# Shaping a nanobody interface against a bacterial DUF1801 protein

Target, a bacterial DUF1801 domain-containing protein (possibly a single domain of it): MATSDFGRSFEQLREILRPYEDRLLLKVDAAGAYALHAPFSAKWRRELYFAGTEITKSYVSFHLMPVYMFPDLLSGIPAELKKRMQGKSCFNFKRVEPNLFGMLTELTRRSFERMGAEGWLLPEMPDARLLDVVLGTEG

Starting nanobody: QVQLQESGGGLVQPGGSLRLSCAASGDLSNVYFMGWYRQSPGKQRELVATIGPSGSAFHVYSVKGRFTISRENAKNAWYLQMNSLKPEDTGVYYCHAFFGGNRDSWGQGTQVTVSS

In silico complex, binder last:
Amino acid sequence: MATSDFGRSFEQLREILRPYEDRLLLKVDAAGAYALHAPFSAKWRRELYFAGTEITKSYVSFHLMPVYMFPDLLSGIPAELKKRMQGKSCFNFKRVEPNLFGMLTELTRRSFERMGAEGWLLPEMPDARLLDVVLGTEG
Amino acid sequence: QVQLQESGGGLVQPGGSLRLSCAASGDLSNVYFMGWYRQSPGKQRELVATIGPSGSAFHVYSVKGRFTISRENAKNAWYLQMNSLKPEDTGVYYCHAFFGGNRDSWGQGTQVTVSS
Repeated sequence: MATSDFGRSFEQLREILRPYEDRLLLKVDAAGAYALHAPFSAKWRRELYFAGTEITKSYVSFHLMPVYMFPDLLSGIPAELKKRMQGKSCFNFKRVEPNLFGMLTELTRRSFERMGAEGWLLPEMPDARLLDVVLGTEG
Repeated sequence: QVQLQESGGGLVQPGGSLRLSCAASGDLSNVYFMGWYRQSPGKQRELVATIGPSGSAFHVYSVKGRFTISRENAKNAWYLQMNSLKPEDTGVYYCHAFFGGNRDSWGQGTQVTVSS
């Protein structure tokens, strides 16, 4: 029962993130773990974790780093979603929560737009050679 | 305040299709997301789908692949295309708009009945 709910929750949370694969760096795509990074940040002197979802022993987490970086993104979100926050950038689930996943879909979109406005996103239609130019080729 | 009006409900056979429309009067420029909910007799109202102002959509698992939420550019309307309808889809369908905090609006509901 709980394992089935974790798997279904993970799959649905991952689907919130998949539309952004073309404009971010896919770092983990495995059973029970999925993560996207923004490219190198001059401010942080590293590439930044953007978002991910992971099955743990006790729950499925959805991590959304932009809300930590820009807390105003949390303004106006439904109280029920805010109650699920762990720390400043994670939301934890033990079962499928369609209302909350719908809310996370829009919050994720706004987070992605904010990262774009701050200059961290890949071009919309990256060519492999364009990615080398934009990101550098240090491999 | 924003007022919402559904249309497009009705009686349809299993496997059939319906298209629901929600028309809004008032200002949607600050909407956070819009959506469709449904309520079967004796059950709680449940989410069917949401759509953001820029078109990002979420569909609950039970309707994914059969229902599609959509919004017209620069219009005060959004839609639910319902294909391959099943008896368990029967219920009252409400459109919904969320503006943040405790501010939202609901339509009056439109009946969808899937029966032979």

The site is a helical surface of the target running from P98 to R110, together with a neighboring loop that includes G76, I77 and P78. P98, F101, G102 and M103 offer largely nonpolar surface, while E106, R109 and R110 form a charged patch beside them. Residues are numbered sequentially along each chain, so nanobody positions do not follow an antibody numbering scheme.

In the starting nanobody, CDR1 and CDR2 cover the helical surface, framework residue L47 rests on target P98 and N99, and CDR3 meets the loop. All structures and binding outcomes here are in silico predictions, with none measured in the laboratory. Each round is built on the current lead, the best design so far, and compared with it.

## CDR1 and CDR2 along the helical surface

Round 1 introduces Y32F+F58Y, and the nanobody is predicted to bind much more weakly. In the starting design, Y32 of CDR1 lies against target E106 and R110, while F58 of CDR2 covers target P98, F101, G102 and T105. The replacements remove a hydroxyl from the ring in charged surroundings and add one to the ring in mostly nonpolar surroundings. Either could be costly, but the variant has no reliable modelled pose, and the two effects cannot be separated.

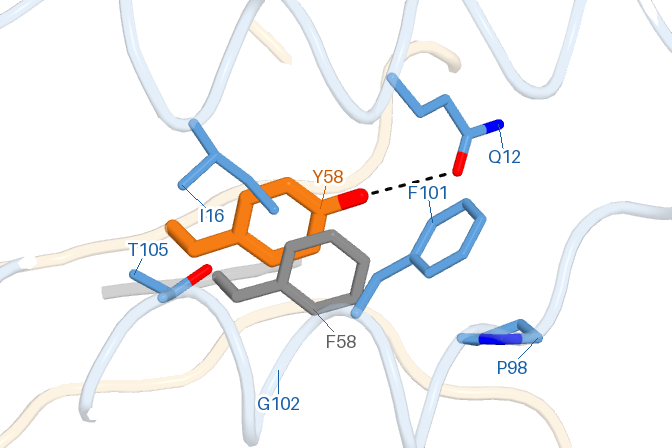
F58Y near target P98, F101, G102 and T105, with the old side chain in gray, the new one in orange and target residues in blue. These views use one predicted model apiece and draw its polar contacts as dashes; the discussion ignores those that don't recur across predictions.

Round 2, Y32W+F58Y, is computed to be strongly unfavorable, again without a dependable pose. Tryptophan keeps position 32 aromatic but presents a broader ring system to target E106 and R110. The F58Y replacement shared with round 1 is a possible common cause, although the changes at 32 could account for both results.

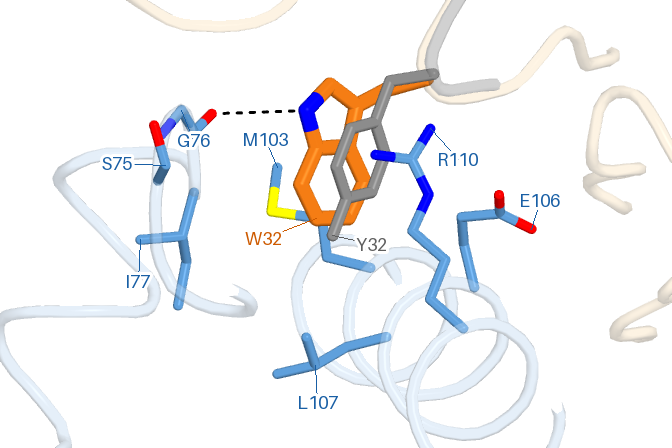
Y32W with target G76, I77, M103, E106 and R110.

With S54D in round 3, computed binding goes down sharply. S54 of CDR2 touches target R109 and forms a hydrogen bond with it, so aspartate might seem a natural salt-bridge partner. However, target E106 and E113 are also nearby, and repulsion from them may outweigh the attraction. No convincing pose emerges to check this inference, and the starting design remains the current lead.

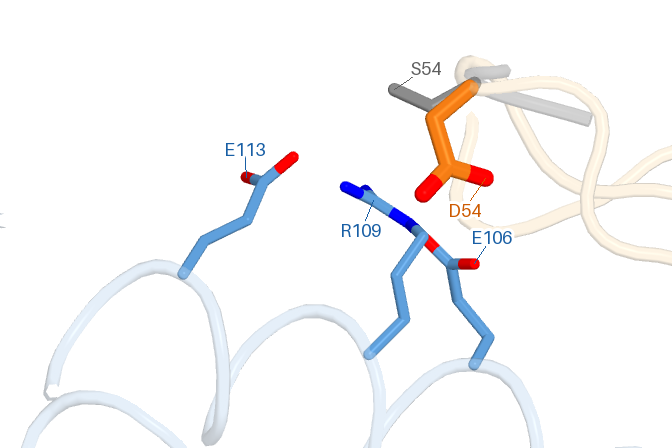
S54D laid onto the earlier design's pose, beside target E106, R109 and E113.

## CDR2, CDR3 and the target loop

Round 4 combines S56A+F98Y, and the predicted effect is large and positive. In CDR2, S56 forms a hydrogen bond with target E106 and leans on R109; alanine gives up the bond but keeps the R109 contact. In CDR3, F98 rests on target I77 and P78. Tyrosine stays on P78, no longer packs against I77, and makes a hydrogen bond to the backbone of target G76. Meanwhile, the backbone bond between nanobody G101 and G76 disappears.

Tyrosine plausibly suits a loop offering both a proline ring and exposed backbone, but neither replacement can be credited alone. Both are carried forward as the current lead.

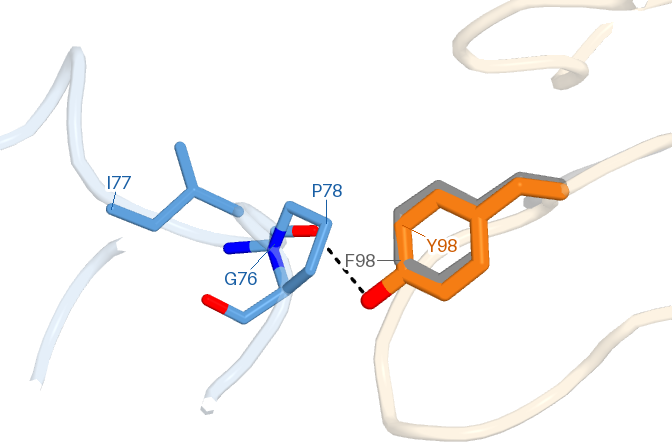
F98Y beside target G76, I77 and P78.

G52F+Y98F, in round 5, is predicted to be very harmful, and the complex has no reliable pose. G52 of CDR2 only grazes target E106, and a phenyl ring in place of glycine may crowd the helix or distort the CDR. The reversal at 98 also removes the hydroxyl that reaches target G76, so there are two possible sources of the loss.

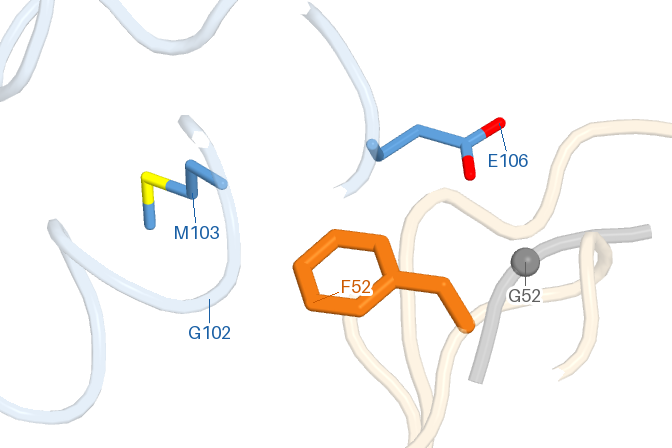
G52F near target G102, M103 and E106.

For F58Y+Y98F in round 6, the nanobody is again predicted to bind far more weakly. A hydroxyl is added at the patch around target F101 and removed at the target loop, and no trustworthy pose results. F58Y has now accompanied different partners with the same outcome. That suggests the patch disfavors the extra polar group, though it does not isolate the effect.

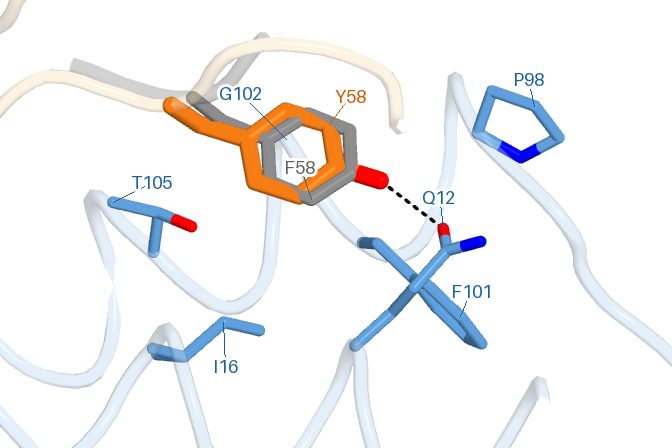
F58Y among target P98, F101, G102 and T105.

Round 7 tries A56S+G100R, which is computed to be highly unfavorable. The small side chain against target R109 regains its hydroxyl, while a CDR3 glycine that barely reaches target G76 becomes long and positively charged. Arginine might be repelled by target R110 or restrict the CDR3 backbone. With no credible pose and two replacements, the cause stays open.

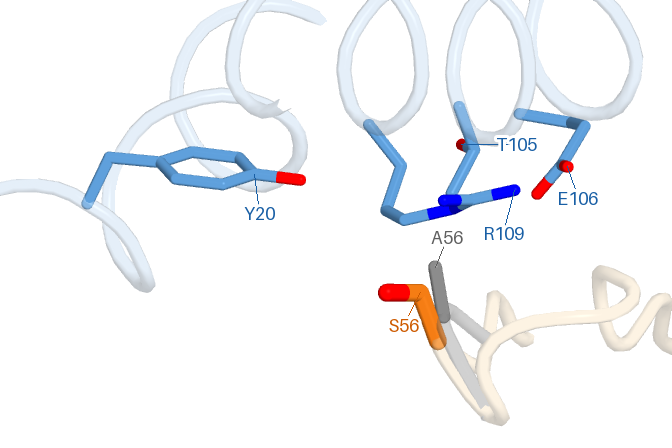
A56S laid onto the earlier design's pose, near target T105, E106 and R109.

## CDR1 between helix and loop

In round 8, V31Y sends computed binding steeply down. Nanobody position 31 makes only glancing contact with target R110, whether it holds valine or tyrosine. The contacts do not explain the loss.

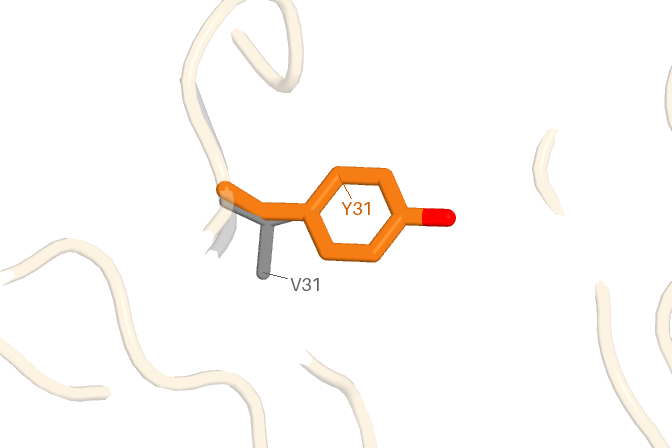
V31Y, with no target residue close enough to be drawn.

The predicted effect of Y32I in round 9 is strongly negative, and no reliable pose remains. This time position 32 changes alone, so the loss belongs to it. Tyrosine lays a flat ring and a polar tip near target E106 and R110. Isoleucine is shorter, branched and wholly nonpolar, and probably cannot cover the same surface.

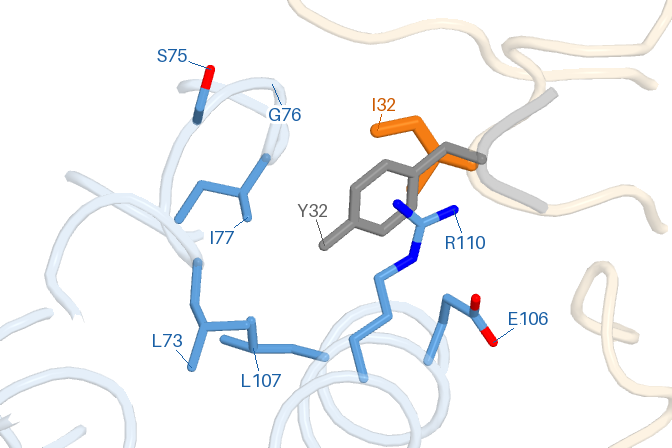
Y32I laid onto the earlier design's pose, near target G76, I77, E106 and R110.

With F33L in round 10, the nanobody is predicted to bind more tightly. F33 contacts target M103, whereas leucine contacts both M103 and E106. Nanobody Y32 and Y98 also come to rest on M103, although S54 loses its packing against target R109. A reasonable inference is that the smaller side chain lets its neighbors close in around the methionine. F33L joins S56A and F98Y in the current lead.

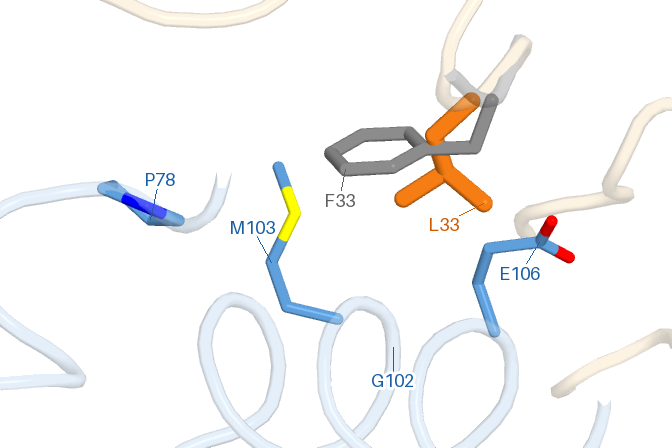
F33L with target P78, G102, M103 and E106.

Round 11, L33I, leaves computed binding about the same. Isoleucine keeps the contacts with target M103 and E106, and the backbone of nanobody Y32 gains a hydrogen bond to target R110. The position seems to accept either branching pattern in an aliphatic side chain of this size. The current lead keeps leucine.

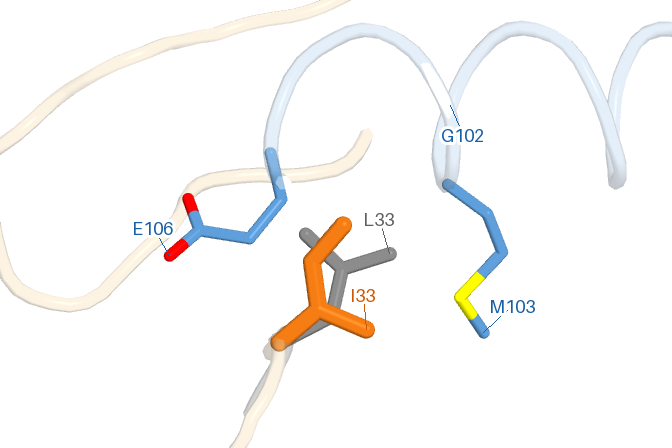
L33I beside target G102, M103 and E106.

## CDR3 and its CDR1 neighbors

V31I+G100F in round 12 is predicted to be harmless but no improvement. I31 has no lasting contact with the target, while F100 gains packing against target G76 and R110. Nanobody Y32 shifts from target G76 to I77 and P78 and forms a hydrogen bond with the M103 backbone. At the same time, L33 leaves target E106 and Y98 loses its bond to G76. The gains and losses may cancel, and neither replacement is kept.

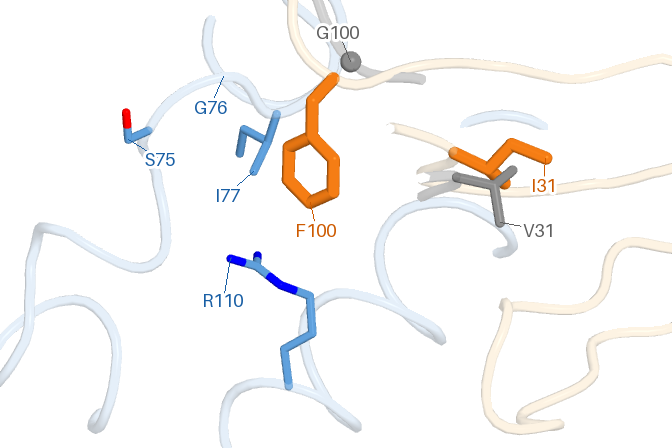
G100F, made together with V31I, near target S75, G76, I77 and R110.

Round 13 tests Y98N, and the predicted effect is neutral. Asparagine still touches target P78 but loses both the G76 hydrogen bond and the M103 contact. Nanobody Y32 again moves from G76 onto I77 and P78 and bonds to the M103 backbone, perhaps compensating. With L33 present, then, neither the ring at 98 nor its bond to G76 appears essential. The current lead retains Y98.

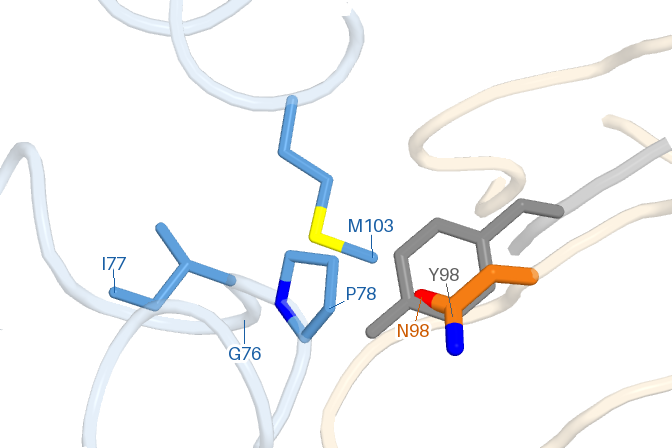
Y98N with target G76, I77, P78 and M103.

## Helix contacts and the flanking loops

With P53G in round 14, computed binding hardly moves. P53 of CDR2 only brushes target E106 and R110. Glycine, which unlike proline has a backbone NH, forms a backbone hydrogen bond to E106, and nanobody S54 bonds to E106 through both backbone and side chain. L33 shifts from target E106 to G102. The added bonds may be offset by a more flexible loop or by the cost of stripping water from the glutamate, and the replacement is not carried forward.

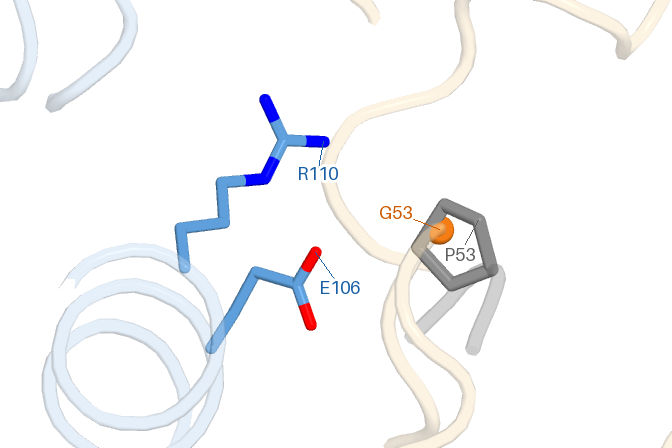
P53G beside target E106 and R110.

Round 15, Y32L+G100V, is computed to be very unfavorable. In the current lead, Y32 spans target G76, M103, E106 and R110, but leucine reaches only G76. V100 makes no steady contact, and Y98 loses its bond to G76. L33 moves from target E106 to G102, and new hydrogen bonds from S54 to E106 do not rescue the design. The lost coverage at 32 fits the Y32I result, though G100V may contribute.

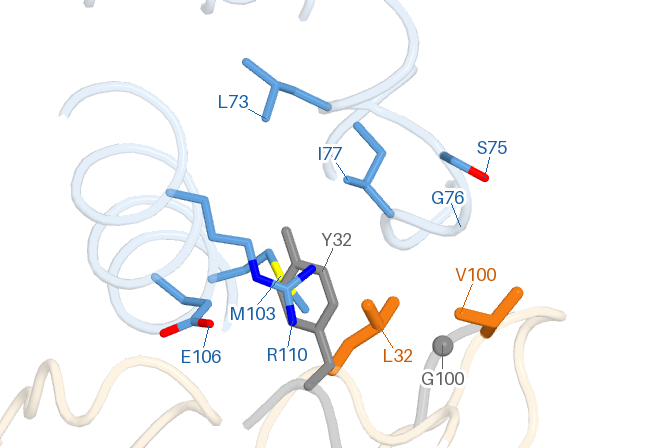
Y32L, made together with G100V, near target G76, M103, E106 and R110.

With F58W in round 16, the nanobody is predicted to bind much more weakly. Tryptophan touches the same target residues as phenylalanine: P98, F101, G102 and T105. Elsewhere, L33 moves from E106 to G102, Y98 loses its G76 bond, and S54 gains packing on R109 and a hydrogen bond to E106. Similar shifts occur in neutral rounds, so they do not explain the loss well. The larger ring may simply fit the patch poorly, which would also agree with the F58Y variants.

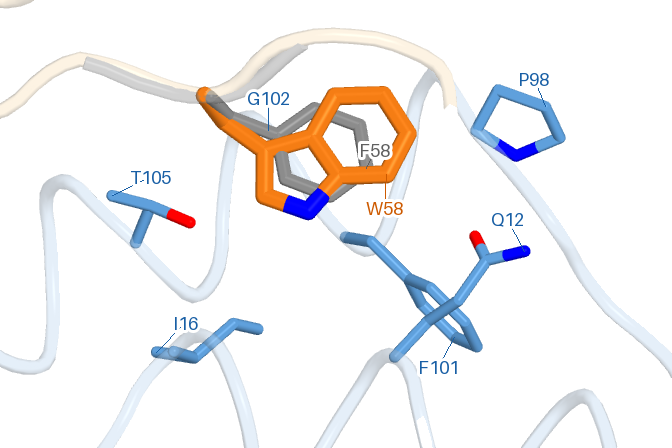
F58W against target P98, F101, G102 and T105.

## The assembled interface

The best design is the lead from round 10, carrying F33L+S56A+F98Y. It is predicted to bind far more tightly than the starting nanobody, and its interface is modelled with confidence.

Final nanobody: QVQLQESGGGLVQPGGSLRLSCAASGDLSNVYLMGWYRQSPGKQRELVATIGPSGAAFHVYSVKGRFTISRENAKNAWYLQMNSLKPEDTGVYYCHAYFGGNRDSWGQGTQVTVSS

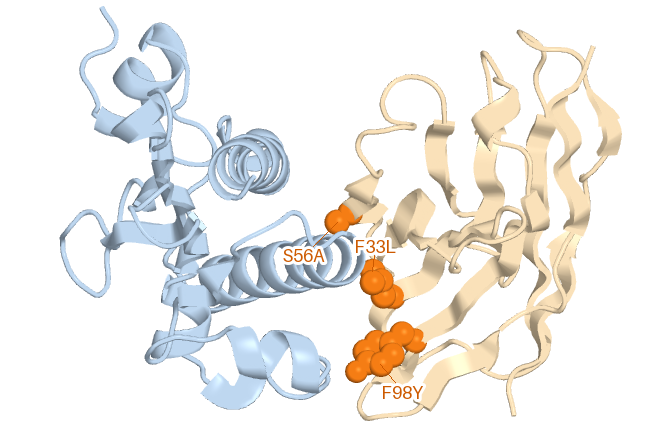
The whole final complex, with the target in pale blue, the nanobody in pale orange and the side chains that differ from the start as orange spheres.

## What this target wants from a binder

The predictions favor a close-fitting group of side chains around target M103. Nanobody position 32 does best as tyrosine, spanning the target's loop and helix; every variant that replaces it is predicted to bind much more weakly, though only isoleucine is tested alone. Position 33 favors leucine or isoleucine over phenylalanine. Position 58 favors phenylalanine on the patch around target F101.

Alanine at 56, against target R109, and tyrosine at 98, against target P78, are favored as a pair, and asparagine is also accepted at 98. Serine suits position 54, where it forms a hydrogen bond with target E113 in the final model. The framework contributes as well: L47 rests on target P98 and N99, Y37 bonds to N99, and K64 forms a salt bridge with E15. These framework positions are never varied, so their importance is untested.

The predictions argue against aspartate at 54, tyrosine at 31, isoleucine at 32 and tryptophan at 58. Tyrosine at 58, phenylalanine at 52, and arginine or valine at 100 are suspect, but appear only alongside other replacements. Extra hydrogen bonds alone do not reliably raise computed binding here, and a snug fit at positions 32, 33 and 58 appears to matter more.